The starting design was a 64-residue minibinder that sat with its first two helices against a patch rich in arginine and lysine on its target, a DUF488 domain-containing protein from the Terrabacteria group. Every structure and binding effect here was predicted by computation, not measured.

The target was this chain: MRVYTIGVYGWSAEHFITRLREEGVEMVVDTRQRRGVRGKEYRFANSLALQNLLRQHGIAYKYIKALAPPVSIRRVQKQIDTAGRVRKRDRESLSSDYITQYERLVLDRYDWSELEEIRKSGIQSIALLCVERNPEACHRSLIACRLQKIYGVEVYHLTP

The binder began as this one: RPPFPRRRGTPATEDEAEEVQDLLVEELGFTDDEVVAALYAYDPDADNWSSAQYIEAALIWRAR

The two are predicted to dock like this:
């Protein structure tokens, strides 16, 4: 199984879907706490619009809310961003406090059998979706790292 | 459709708009799909709305 990661910021709908198809991604796994993205240019990534776009191109969609960062954990990073005058779309990395809390409260508690069922169904490639431009600024990189440790999967970060 | 409140606030930042989504889902019982439909599905001016305008738009949408 190959594990890709992909964000929303910096992509157009055309470039987003073209890149997923070029890499042979079979399923997008949405890991966002909130599935609404403001901005006319990012409407393609809003919940139903994204599902329709993927379906039109033969790519499956699955939402795994259990892998989304809870509001309390997201708030920690927002406070740090605000203190540094950094917008979410411009963030380059996550704080160590965020990483520790997300690993402990989400990744250590998650039942990985749901992703194992995806693999057993014959899917050989998935893309973990969140919003941030840089994978190092997003929980998707932490999920990918854990999957690599547990299952030895190949990991590729797609950027615009 | 009735106009939104006459009081104009400062347009919400991206973080503030996300916080409105959190409020609507966690406290007011919306699903993500309802939030998207109410706030982002189709209004060309929604990108310029304040947090108060987002909240009112969601409540108006639900009442329909």
């Amino acid at each position: 199984m190959r594990v890709y990661t992909i964000g929303v910021y910096g992509w157009s709908a055309e470039h987003f879907i073209t890149r997923l198809r070029e890499e042979g991604v079979e399923m997008v796994v949405d890991t966002r706490q909130r599935r609404g993205v403001r901005g006319k240019e990012y409407r393609f990534a809003n919940s139903l619009a994204l599902q329709n776009l993927l379906r039109q191109h033969g790519i499956a969609y699955k939402y795994i809310k259990a892998l989304a960062p809870p509001v309390s954990i997201r708030r920690v990073q927002k406070q740090i961003d605000t203190a540094g005058r950094v917008r979410k779309r411009d963030r380059e990395s996550l704080s160590s406090d965020y990483i520790t809390q997300y690993e402990r409260l989400v990744l250590d508690r998650y039942d990985w059998s749901e992703l194992e069922e995806i693999r057993k169904s014959g899917i050989q490639s998935i893309a973990l979706l969140c919003v941030e431009r840089n994978p190092e600024a997003c929980h998707r990189s932490l999920i990918a790292c854990r999957l690599q440790k547990i299952y030895g999967v190949e990991v590729y970060h797609l950027t615009p | 459709r009735p106009p939104f409140p006459r009081r104009r606030g400062t347009p919400a930042t991206e973080d503030e708009a996300e916080e409105v989504q959190d409020l609507l889902v966690e406290e007011l019982g919306f699903t993500d799909d309802e939030v998207v439909a109410a706030l982002y599905a189709y209004d060309p001016d929604a990108d310029n709305w304040s947090s108060a305008q987002y909240i009112e738009a969601a409540l108006i949408w639900r009442a329909r």

Along binder helix 1, Glu14, Glu18, Asp22 and Glu26 formed salt bridges with the target's Arg89, Lys88, Lys78, Arg74 and Arg34. On helix 2, Asp32 paired with target Arg35, while Val36 and Tyr40 lay against target loops. Binder Ala12, Gln21 and Asp47 added hydrogen bonds to the target stretch from Gly36 to Lys40. Each trial edited the best design so far, which we will call the reference, and was judged against it.

Trial 1, p.Glu14Asp + p.Glu19Asp, gave a better predicted binder. Both edits shortened a helix 1 side chain by one carbon and kept its charge. Glu14 had paired with target Arg89, and Asp14 engaged target Arg38 as well. Glu19 had only grazed target Lys78, whereas Asp19 formed a salt bridge with it. The added charge pairing probably helped, though neither edit was tested alone. Both were carried into the reference.

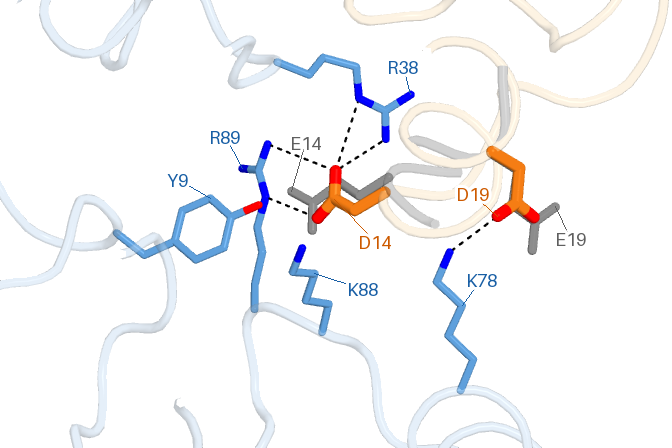
The edits p.Glu14Asp + p.Glu19Asp, with old side chains gray, new ones orange, and target residues including Arg38, Lys78 and Arg89 blue. Here and below, any dashes link polar atoms that lie close in one sampled model; the text counts only contacts that most of the models share.

In trial 2, p.Asp22Val + p.Glu26Pro made a far poorer predicted binder. On helix 1, Asp22 had bridged target Arg34 and Arg74, and Glu26 had shared Arg34. The variant could not be placed reliably, so its contacts were unknown. Valine and proline carry no charge, and proline also interrupts a helix's backbone hydrogen bonds, so lost attraction and a distorted helix were both plausible causes.

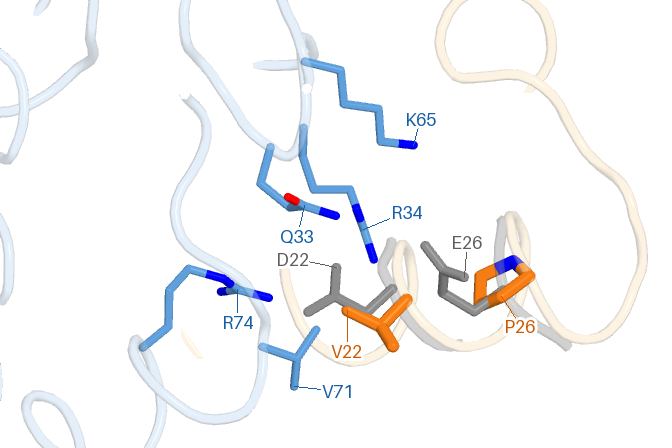
The edits p.Asp22Val + p.Glu26Pro beside target Arg34, Lys65, Val71 and Arg74.

Trial 3 combined p.Asp15Gln + p.Asp32Pro + p.Asp43Glu, and the result was a much poorer predicted binder. Binder Asp15 had rested on target Lys78, near the like charge of target Asp81, and binder Asp43 had merely brushed target Arg43. Asp32, on helix 2, had held target Arg34 and Arg35 through salt bridges. No dependable pose emerged. Proline at 32 was a natural suspect, but the other edits could not be cleared.

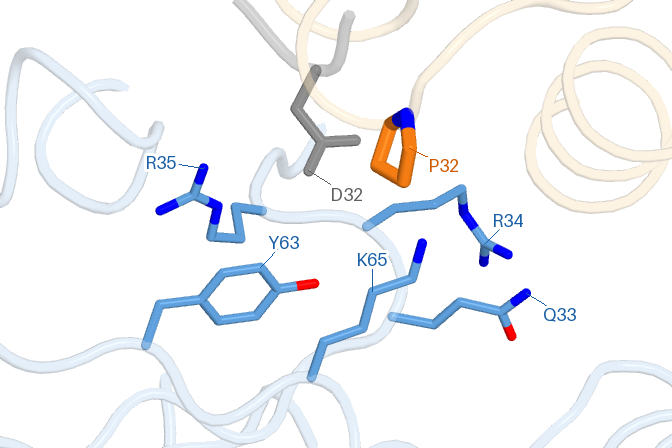
The edit p.Asp32Pro near target Arg34, Arg35 and Tyr63.

With p.Asp19Ser + p.Asp32Asn, trial 4 produced a far poorer predicted binder. Binder Ser19 still reached target Lys78, and Asn32 still reached target Arg34, but hydrogen bonds had replaced the salt bridges. Binder Asp33 picked up target Arg35, while Gln21 lost its hold on target Gly36. Asparagine is close to aspartate in size, so the result suggested that this surface rewarded charge beyond simple polarity, at one or both positions.

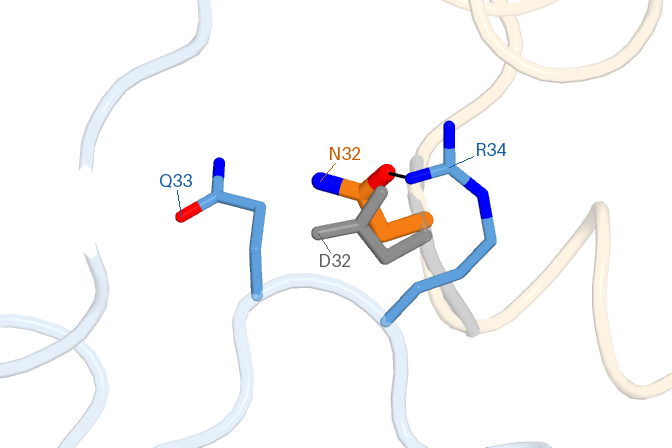
The edit p.Asp32Asn with target Gln33 and Arg34, the old binder laid onto the new pose.

Trial 5 tried p.Asp15Glu + p.Asp19Tyr + p.Asp33Ile and yielded a much poorer predicted binder. Binder Asp15 and Asp19 had both met target Lys78, while Asp33 had hydrogen-bonded to target Ser47 and leaned on Leu48 beside it. The variant's placement was too uncertain to read. Tyrosine and isoleucine added bulk and removed negative charge, which may have suited this polar face badly.

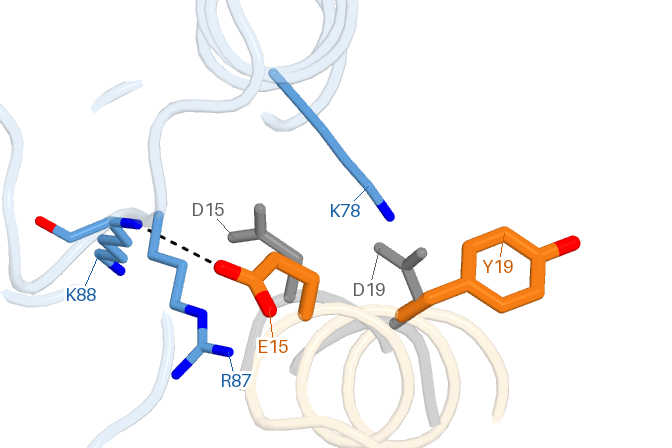
The edits p.Asp15Glu + p.Asp19Tyr near target Lys78, Arg87 and Lys88.

The edits of trial 6, p.Glu18Gln + p.Asp32Trp + p.Asp47Glu, left a far poorer predicted binder. Binder Glu18 had sat among target Arg74, Lys78 and Lys88, Asp32 had paired with target Arg34 and Arg35, and Asp47 had hydrogen-bonded to the target backbone at Gly39 and Lys40. There was no trustworthy new pose. Neutralizing well-connected acids on both helices was a likely cost, perhaps compounded by tryptophan's size.

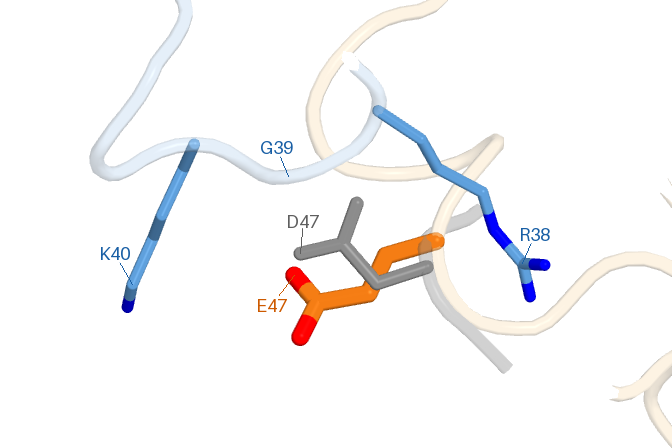
The edit p.Asp47Glu beside target Arg38, Gly39 and Lys40.

Trial 7, p.Asp14Ala + p.Asp33Glu, was a much poorer predicted binder than the reference. Binder Ala14 gave up the salt bridges to target Arg38 and Arg89 and only skimmed target Tyr9. On helix 2, Glu33 kept the contacts with target Ser47 and Leu48 and added a salt bridge to target Arg35. That pointed toward position 14 as the problem, without proving it, and showed that a new salt bridge did not guarantee a better design.

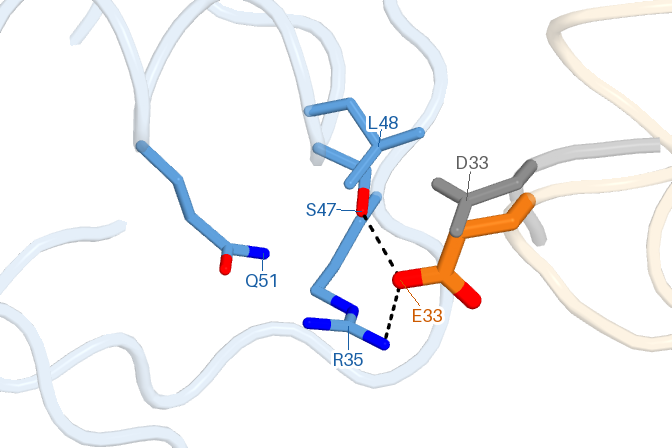
The edit p.Asp33Glu with target Arg35, Ser47 and Leu48.

In trial 8 came p.Glu18Ala + p.Asp19Glu + p.Tyr42Phe, and with them a far poorer predicted binder. Binder Ala18 touched target Arg34 but could not replace the salt bridges to target Arg74, Lys78 and Lys88. Glu19 kept its pairing with target Lys78, and binder position 42 had no lasting contact in either form. Binder Gln21, Asp22 and Val25 also lost packing, so Glu18 may have helped seat the rest of helix 1.

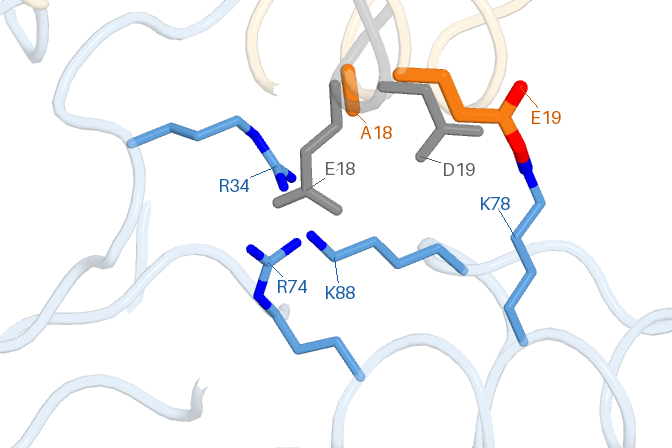
The edits p.Glu18Ala + p.Asp19Glu among target Arg34, Arg74, Lys78 and Lys88.

Trial 9 introduced p.Ala17Gln + p.Val36Ile + p.Ala46Gly, which made a better predicted binder. On helix 1, Gln17 lay against target Arg38 as alanine had. On helix 2, the larger Ile36 kept target Asn46 and also reached target Gly36. In the binder loop, where Ala46 had made no stable contact, Gly46 formed a backbone-to-backbone hydrogen bond with target Gly39, perhaps because glycine allows more backbone shapes. Binder Tyr40 shifted from target residues 36 to 38 toward target Gly39 and Arg43. The credit could not be divided, and all three edits entered the reference.

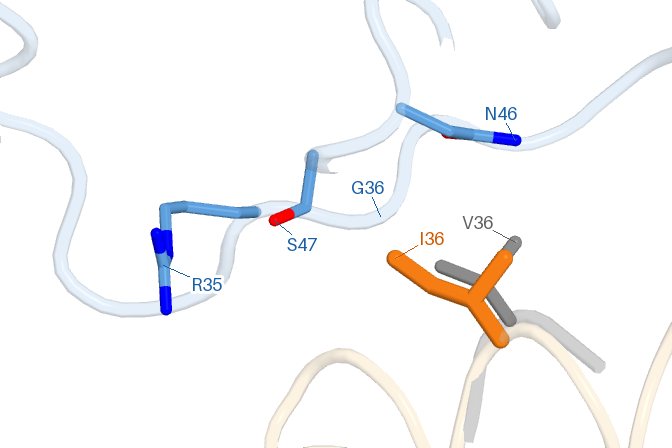
The edit p.Val36Ile near target Arg35, Gly36, Asn46 and Ser47.

From p.Glu18Lys + p.Asp22Leu, trial 10 returned a far poorer predicted binder. In the new reference, Glu18 had paired with target Arg74 and Lys88, and Asp22 with target Arg34 and Arg74. The variant found no convincing position. Lysine would have brought positive charge into a positive cluster, and leucine, even if it could rest on target Val71 as Asp22 had, offered the arginines no counter-charge.

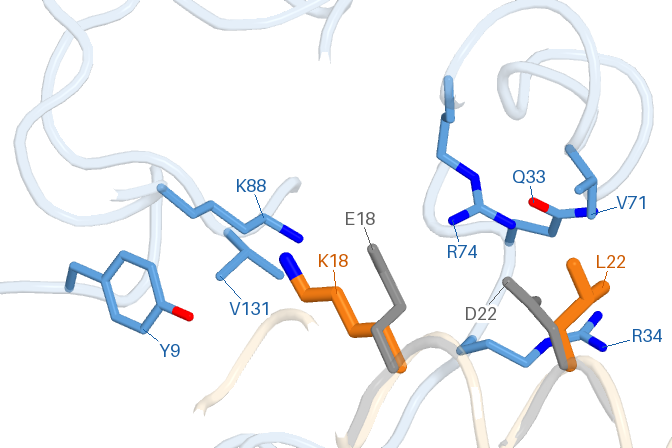
The edits p.Glu18Lys + p.Asp22Leu with target Arg34, Val71, Arg74 and Lys88, the variant laid onto the earlier design's pose.

Trial 11 lengthened two acids, p.Asp14Glu + p.Asp47Glu, and gave a poorer predicted binder. Binder Glu14 kept target Arg89 and hydrogen-bonded to target Tyr9, but lost the salt bridge to target Arg38. In the binder loop, Glu47 no longer lay on target Arg38 and Gly39, and nearby Asp45 lost a backbone hydrogen bond to target Lys40. Because charge was unchanged, side-chain length seemed to matter too.

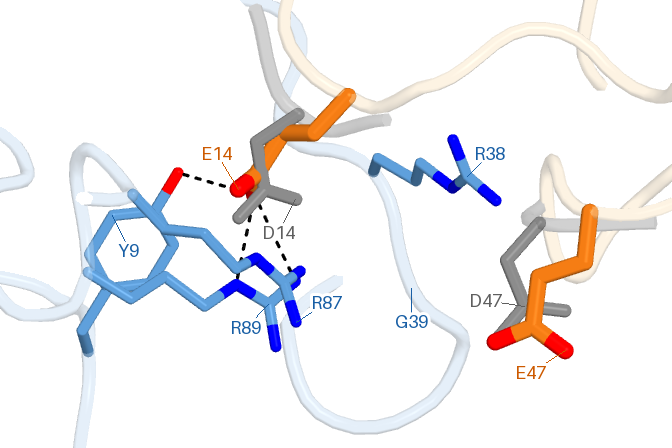
The edits p.Asp14Glu + p.Asp47Glu with target Tyr9, Arg38, Gly39 and Arg89.

For trial 12 the edits were p.Asp22Asn + p.Asp32Tyr, and the design became a much poorer predicted binder. These aspartates had converged on target Arg34 from different helices, with Asp22 also holding target Arg74 and Asp32 target Arg35. The new arrangement could not be established with confidence, but the outcome fitted the earlier trials that had removed either charge.

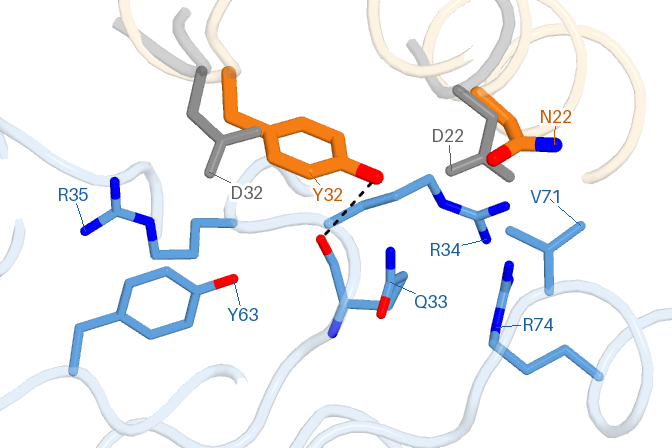
The edits p.Asp22Asn + p.Asp32Tyr around target Arg34, Arg35 and Arg74.

Trial 13 paired p.Ala12Gln + p.Asp14Glu and ended with a far poorer predicted binder. The backbone of binder Ala12, in the loop before helix 1, had hydrogen-bonded to target Arg38, which Gln12 hardly reached. Glu14 kept target Arg89 and touched Arg38, but again made no salt bridge with the latter. Binder Gly46 also lost its bond to target Gly39. A looser grip on that target loop was a reasonable reading.

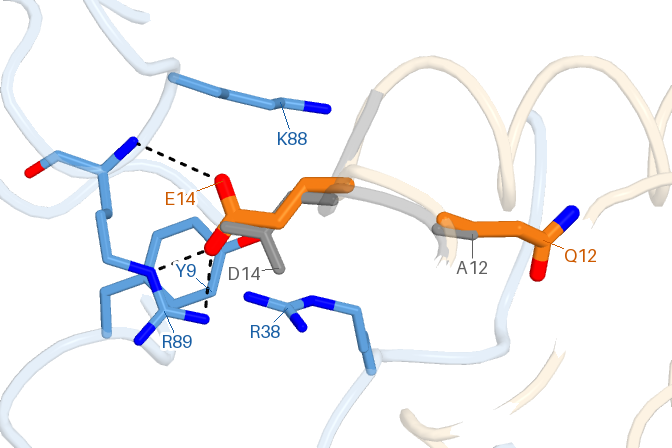
The edits p.Ala12Gln + p.Asp14Glu near target Tyr9, Arg38 and Arg89.

In trial 14, p.Leu39Val + p.Trp49Tyr produced a better predicted binder. Both side chains became smaller, one in helix 2 and one in the following loop, and neither touched the target consistently before or after. Elsewhere, binder Tyr40 gained packing against target Lys40, and binder Pro44 lost a backbone hydrogen bond to target Arg43. The contacts did not explain the gain. Both edits joined the reference.

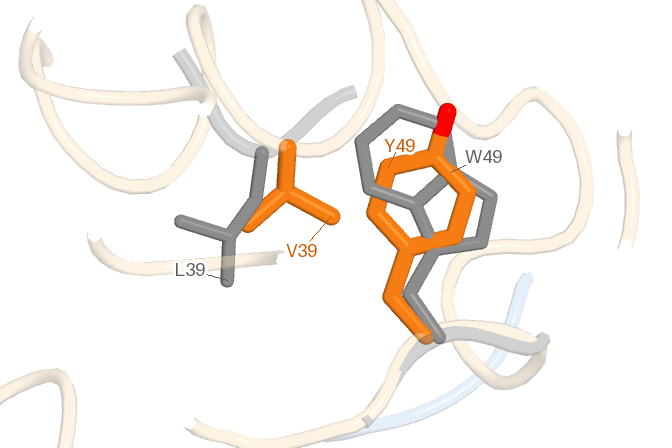
The edits p.Leu39Val + p.Trp49Tyr, with no target residue close enough to draw.

Trial 15, p.Ala12Met + p.Gln21Lys + p.Glu26Arg, turned out a much poorer predicted binder. Binder Ala12 had bonded to target Arg38, Gln21 had fitted against target Arg34 and hydrogen-bonded to the backbone of target Gly36, and Glu26 had paired with target Arg34 and Lys65. No reliable complex was obtained. Repulsion between the new positive side chains and target Arg34 was a likely contributor, and the methionine's part remained unknown.

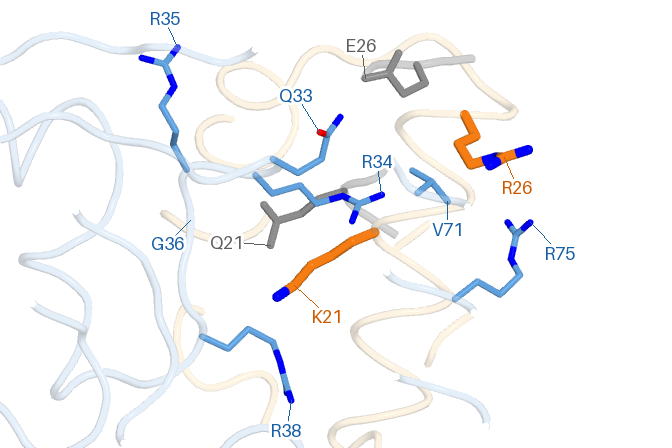
The edits p.Gln21Lys + p.Glu26Arg beside target Arg34, Gly36 and Val71.

With p.Phe4Pro + p.Tyr54Met, trial 16 gave a poorer predicted binder. Neither Phe4, in the binder's opening loop, nor Tyr54, in helix 3, had a persistent target contact in the reference, and neither replacement made one. Binder Gln21 lost its contacts with target Gly36, while Asp32 gained a hydrogen bond to the backbone of target Arg35. An indirect effect through the binder's fold was possible, but the contacts left the cause open.

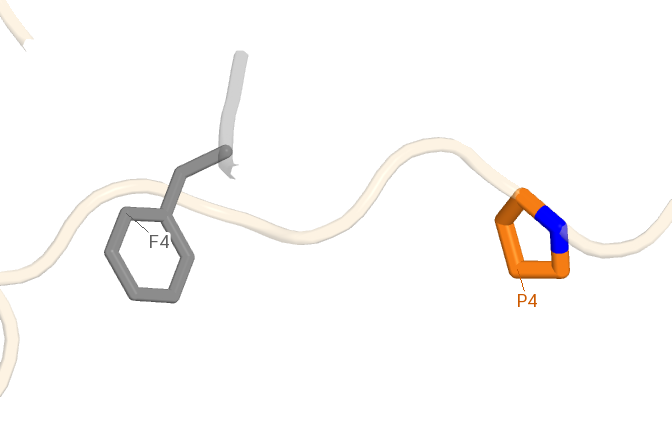
The edit p.Phe4Pro, with the old binder laid onto the new pose and no target residue near enough to draw.

The best design overall was therefore the reference from trial 14, carrying p.Glu14Asp + p.Ala17Gln + p.Glu19Asp + p.Val36Ile + p.Leu39Val + p.Ala46Gly + p.Trp49Tyr. It was a far better predicted binder than the starting design, and its interface was modelled with confidence.

Its sequence was: RPPFPRRRGTPATDDEQEDVQDLLVEELGFTDDEVIAAVYAYDPDGDNYSSAQYIEAALIWRAR

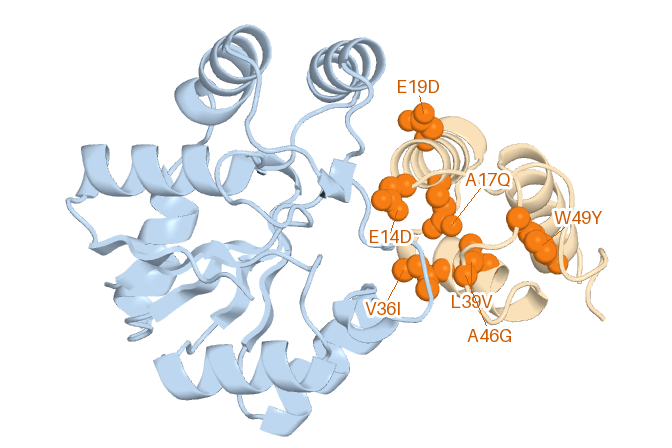
The whole final complex, with the target pale blue, the binder pale orange, and side chains that differ from the start as orange spheres.

So what did this target want? Above all, the predictions favored binder acids facing its arginines and lysines: Glu18 at target Arg74, Lys78 and Lys88, Asp19 at target Lys78, and Asp22, Glu26 and Asp32 around target Arg34. At binder position 14 they favored aspartate, the only residue tried that formed salt bridges with both target Arg38 and Arg89.

They also favored a close fit to the target loop from Gly36 to Lys40, supplied by the binder's small Ala12 and Gly46, polar Gln17 and Gln21, short Asp47, branched Ile36 and aromatic Tyr40. Binder Val39 and Tyr49 were favored together for no evident reason. Since edits always came in groups, these preferences remained inferences. The things to avoid, by these predictions, were neutralizing or reversing the interface acids, putting proline or bulky hydrophobic residues in their place, and assuming that glutamate could always stand in for aspartate.